The starting design was a 93-residue minibinder that laid two helices against a SpoIIAA-like protein from Phyllobacteriaceae.

Target sequence: MGMADFIPAVRRIETDRPTCYAFELTGRITAADIENLYGLLEGAYELHDKIDLLIRIVDYDHAEWLDVSRKTRIDGRLHALEHVRRCAAVGEPNWTLYAKARLMTVATVDIRHFSAGEESQAWKWLNAHPVDDA

Starting binder sequence: SSEIREVLRELREMIALMFINFPLFIFFSYLEYKRYLRRKAAAAGGGGLSEEERRAEREYFLRFLKEEIKDFFIELRIIVARFLRRAAERLRQ

The binder's first helix offered a mostly nonpolar face, including Met18, Phe25 and Phe28, to the target's stretch from Leu97 to Val106. Its second helix covered target Leu66, Ile74 and Leu78, and set the acidic Glu67, Glu68, Asp71 and Glu75 against a cluster of target arginines: Arg70, Arg73, Arg77 and Arg102. All structures and outcomes here were computed by a predictive model, not measured, and real binding may differ.

The first candidate, Asn21Asp in the binder's first helix, ranked about level with the start. Asparagine had rested against target Ala101 and Thr105, and the similarly sized aspartate kept the Ala101 contact while hydrogen bonding to Thr105. The bond brought no evident gain, so the starting design remained the baseline.

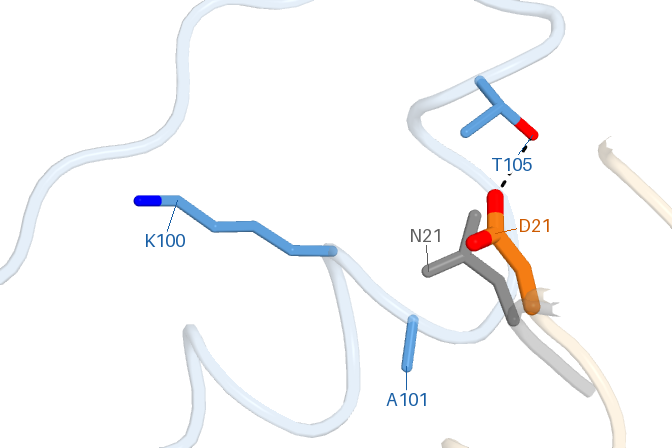
Asn21Asp, with the old side chain in gray, the new in orange, and target Lys100, Ala101 and Thr105 in blue. These views use one predicted model apiece and draw its polar contacts as dashes; only those that persist from model to model count as bonds in the text.

Phe28Tyr and Tyr36Arg, made together in the first helix, gave a better predicted binder. Tyr28 preserved the ring's contacts with target Leu97 and Tyr98 and added Ala101. Where Tyr36 had grazed target Asp61, Arg36 lay against His62 and hydrogen bonded to it. The binder's Arg35 also gained contact with target Tyr60 and a hydrogen bond to the Asp61 backbone. Better engagement of this loop may have contributed, but neither swap was tested alone. Both entered the baseline.

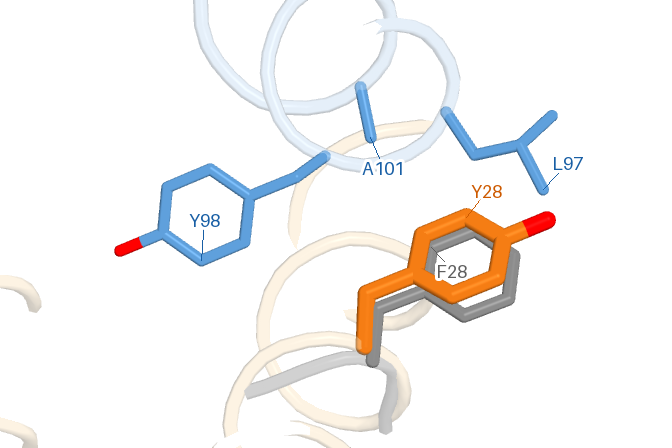
Phe28Tyr beside target Leu97, Tyr98 and Ala101.

Glu32Phe left predicted binding about the same and was not kept. In the baseline, this first-helix glutamate only skimmed target Tyr60 and Pro93. Phenylalanine settled against Pro93, Trp95 and Tyr98, natural partners for a ring, but binder Arg35 lost its hold on the target loop, perhaps cancelling the benefit.

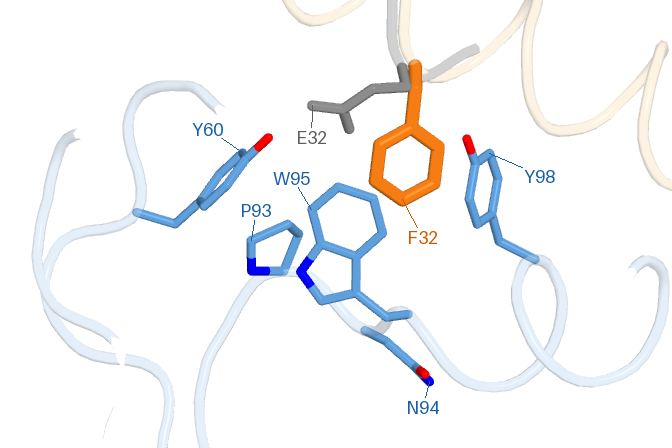
Glu32Phe among target Tyr60, Pro93, Trp95 and Tyr98.

A candidate combining Asn21Val with Glu68Phe ranked far worse. Valine maintained the contact with target Ala101. In the second helix, Glu68 had hydrogen bonded to target Trp65 and formed salt bridges with Arg77 and Arg102, whereas phenylalanine merely leaned on Arg102. Binder Met18 and Phe25 also parted from target Met104 and Arg102, respectively. The damage could not be assigned to either swap alone, and both were dropped.

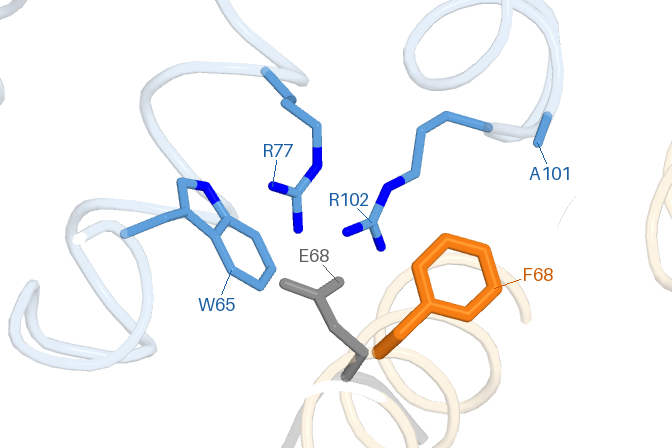
Glu68Phe with target Trp65, Arg77, Ala101 and Arg102.

Leu24Ile was expected to make little difference. Leucine sat on the first helix just within reach of target Ala101, and its isomer made fuller contact there, while binder Arg35 slipped off target Tyr60. The baseline kept leucine.

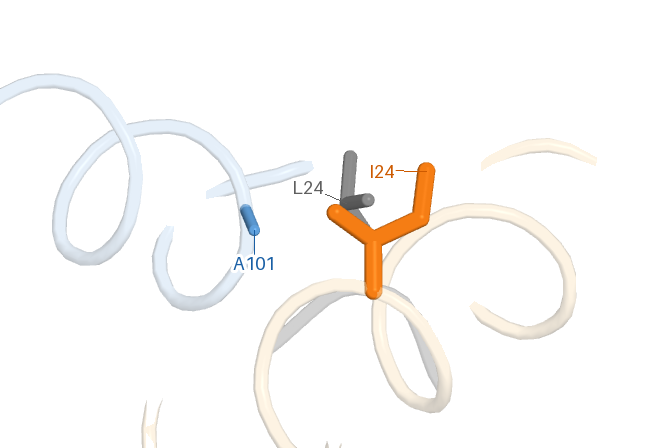
Leu24Ile next to target Ala101.

Predicted binding was weaker with the second-helix pair Lys70Arg and Glu75Arg. Binder position 70 remained positive and close to the target's own Arg70. At position 75, salt bridges to target Arg77 and Arg102 gave way to an arginine lying against Ile74, Leu78 and the like-charged Arg77. The binder shifted, its first helix gaining contacts with target Lys100 and Leu103 and losing others. Charge repulsion was a plausible cause, though the swaps were not separated. Neither was retained.

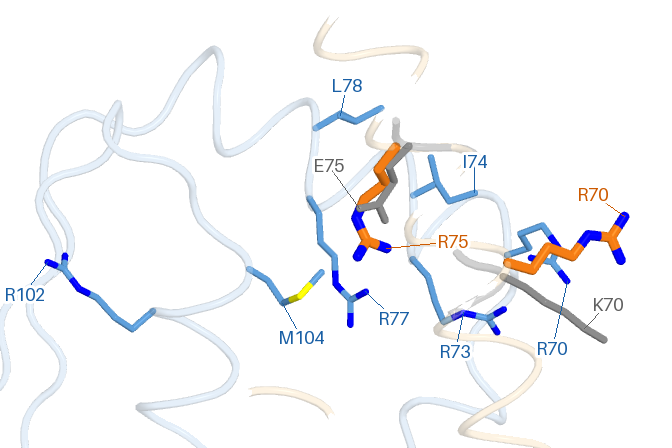
Glu75Arg and Lys70Arg amid target residues including Arg70, Ile74, Arg77 and Arg102.

With Leu24Met, the ranking hardly moved and the baseline stood. Flexible methionine made the same marginal contact with target Ala101 as leucine had, and binder Arg35 again lost touch with target Tyr60.

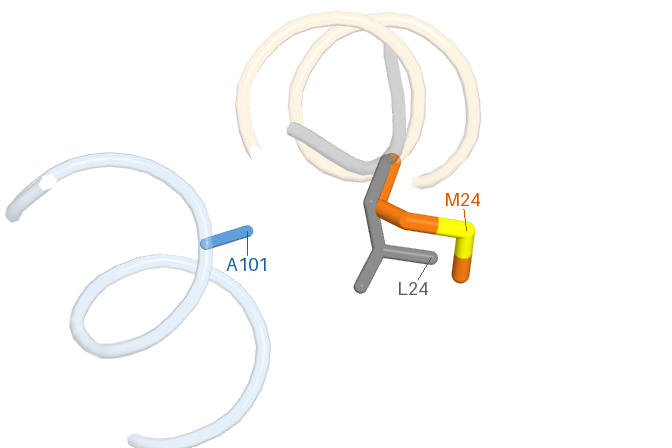
Leu24Met near target Ala101.

Arg82Lys, in the second helix, was expected neither to help nor to hurt. Arginine had only brushed target Leu78, and lysine found no lasting partner, suggesting that little had been at stake. Arginine stayed.

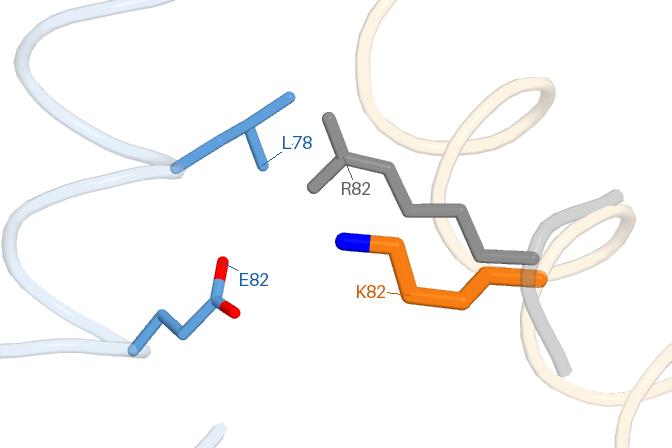
Arg82Lys with target Leu78 and Glu82.

The Ile74Tyr candidate was a poorer predicted binder and was set aside. Both side chains at this second-helix position met the target's Ile74. With tyrosine, binder Arg82 and Arg86 gained salt bridges to target Glu82, but binder Glu67 lost its bridge to target Arg70. The bulkier ring may have nudged the helix into a less useful set of charge pairs.

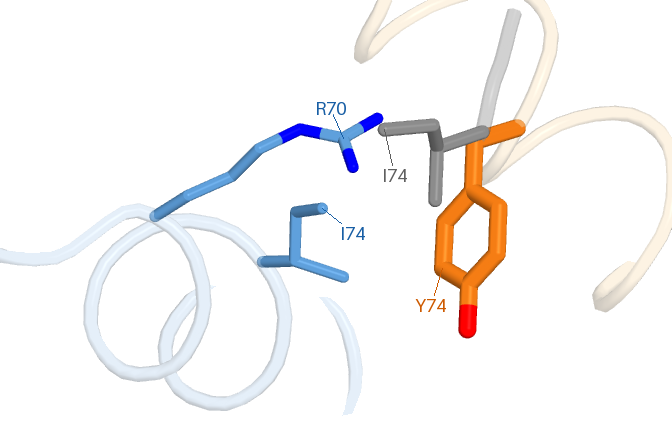
Binder swap Ile74Tyr opposite target Arg70 and Ile74.

Glu67Gln was expected to hurt. The second-helix glutamate had paired with target Arg70 and Arg73. Glutamine still touched Leu66 and hydrogen bonded to Arg73, but could form no salt bridge, and binder Phe64 came away from target Leu66. Because the amide is nearly the same shape as the acid, the result pointed to the charge as the valuable feature. Glu67 was retained.

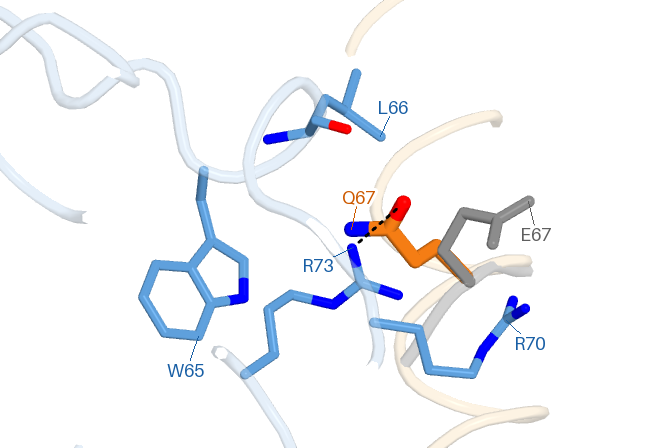
Glu67Gln beside target Trp65, Leu66, Arg70 and Arg73.

Glu68Trp ranked about the same as the baseline and was not adopted. Tryptophan lay against target Trp65, giving up glutamate's hydrogen bond there and its salt bridges to Arg77 and Arg102. Binder Glu67 gained a backbone hydrogen bond with target Arg70, while some first-helix contacts disappeared. The contacts did not readily explain this tolerance, but it argued against blaming lost salt bridges alone for the earlier Asn21Val and Glu68Phe result.

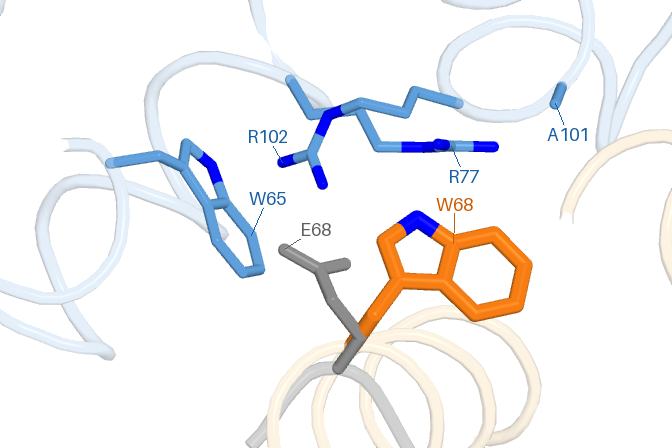
Glu68Trp among target Trp65, Arg77, Ala101 and Arg102.

Predicted binding was essentially unchanged by Glu32Met. Methionine replaced glutamate's glancing contacts with closer ones to target Pro93 and Tyr98. Binder Arg36 gained a salt bridge to target Asp61 but approached the like-charged Arg28, and binder Arg35 let go of target Tyr60 and Asp61. As with phenylalanine, gains and losses seemed to balance, and glutamate stayed.

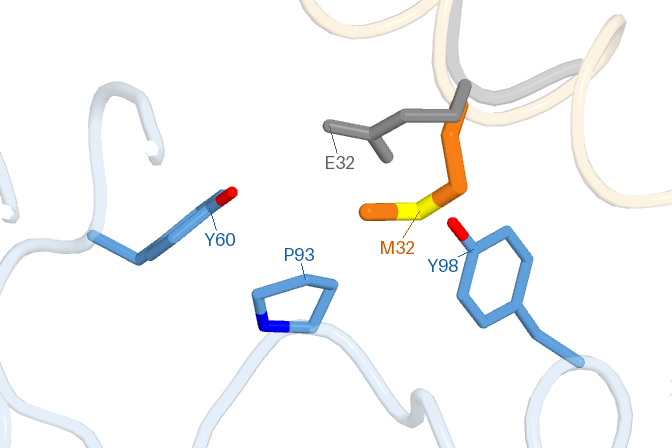
Glu32Met with target Tyr60, Pro93 and Tyr98.

The Leu24Asp candidate was expected to be a stronger binder and became the baseline. Aspartate, like leucine, scarcely reached target Ala101, and binder Met18 lost its contact with target Met104, so the contacts did not account for the gain. Since isoleucine and methionine had changed little, one possibility was that an acid suited the edge of an arginine-rich site better than a nonpolar group.

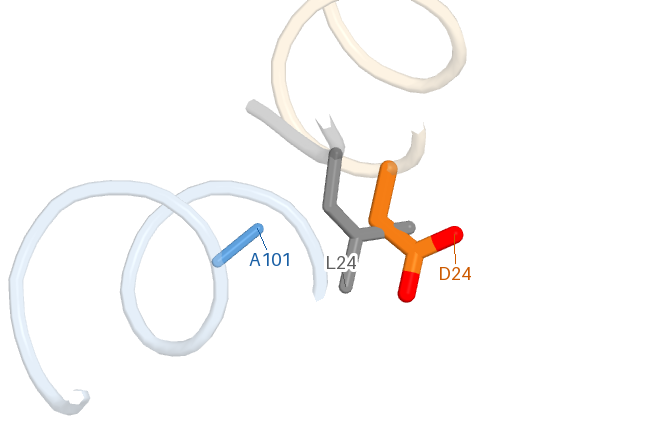
Leu24Asp beside target Ala101.

Pairing the reversion Arg36Tyr with Phe72Pro produced a far poorer predicted binder. Tyr36 rested on target His62, which arginine by now only grazed, and Pro72 touched target Arg102 as phenylalanine had. Binder Asp71 and Glu75 gained contacts with target Arg77, but Arg35 left target Pro93, and Arg39 and Glu68 lost hydrogen bonds to the target's Tyr60 backbone and Tyr98, respectively. Proline lacks the backbone amide hydrogen that a helix relies on and may have distorted the second helix, although its effect was not isolated. Both swaps were discarded.

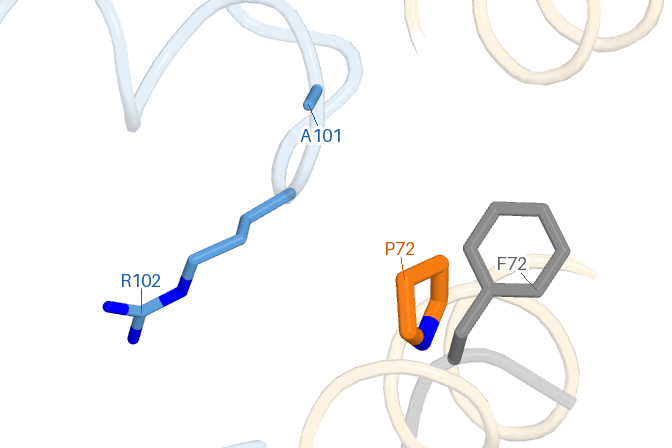
Phe72Pro near target Ala101 and Arg102.

Arg63Ile with Glu68Leu, both in the second helix, ranked worse and left the baseline unchanged. The shorter isoleucine largely withdrew from target Leu66. Leucine touched target Trp65 but surrendered glutamate's polar links to Trp65, Arg77, Tyr98 and Arg102, and binder Asn21 and Phe25 lost contacts too. Either swap, or both, could have been responsible.

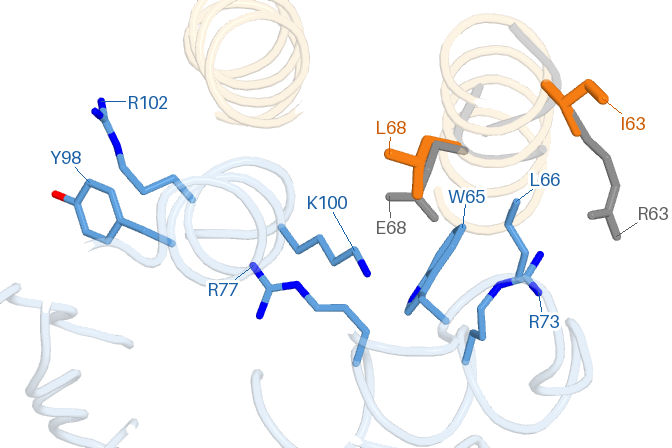
Glu68Leu and Arg63Ile with target residues including Trp65, Leu66, Arg77, Tyr98 and Arg102.

Leu17Glu gave a comparable predicted binder and was not carried forward. The first-helix leucine had sat against target Thr105, which glutamate only skimmed, so that contact appeared to matter little.

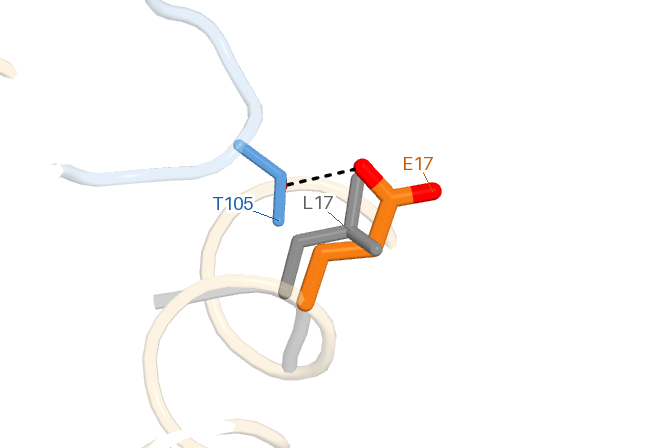
Leu17Glu next to target Thr105.

Ser1Pro had no appreciable effect on predicted binding. Neither residue, in the loop at the binder's amino terminus, held any steady contact with the target. Binder Met18 regained target Met104, but the baseline kept serine.

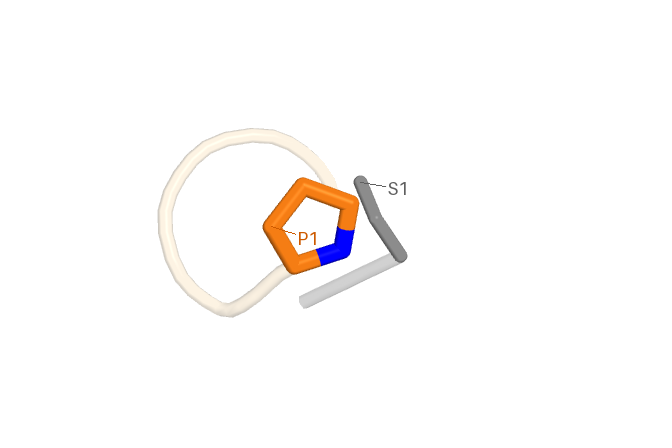
Ser1Pro, with no target residue near enough to be drawn.

The best design overall carried Leu24Asp, Phe28Tyr and Tyr36Arg. It ranked far better than the start, and its interface was predicted with confidence.

Final binder sequence: SSEIREVLRELREMIALMFINFPDFIFYSYLEYKRRLRRKAAAAGGGGLSEEERRAEREYFLRFLKEEIKDFFIELRIIVARFLRRAAERLRQ

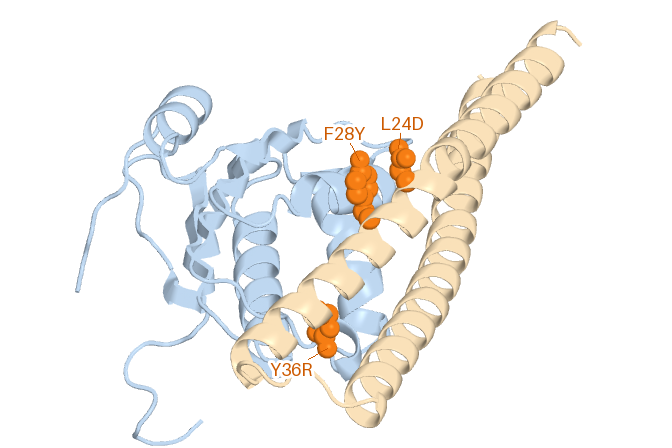
The final complex, with the target in pale blue, the binder in pale orange and the side chains that differ from the start as orange spheres.

Against this target, the predictions favored an acidic second helix facing the arginine cluster. Binder Glu67 and Asp71 paired with target Arg70 and Arg73, and binder Glu68 and Glu75 with target Arg77 and Arg102. The case for negative charge was clearest at position 67, whereas 68 also tolerated tryptophan. Around these acids, the binder's nonpolar Phe64, Ile74, Ile78 and Ile79 covered target Leu66, Ile74 and Leu78.

On the first helix, the favored arrangement placed Met18 against target Thr105 and Val106, aromatic rings at 25 and 28 around target Tyr98, and aspartate at the peripheral position 24. Binder Arg35 and Arg39 held the target loop from Asp59 to Asp61, with Arg36 alongside. Extra nonpolar contact at 24 or 32 earned nothing. The predictions disfavored a neutral amide at 67 and a bulky ring at 74. On the less certain evidence of paired swaps, they also warned against positive charge at 75, proline within the second helix, and phenylalanine or leucine at 68.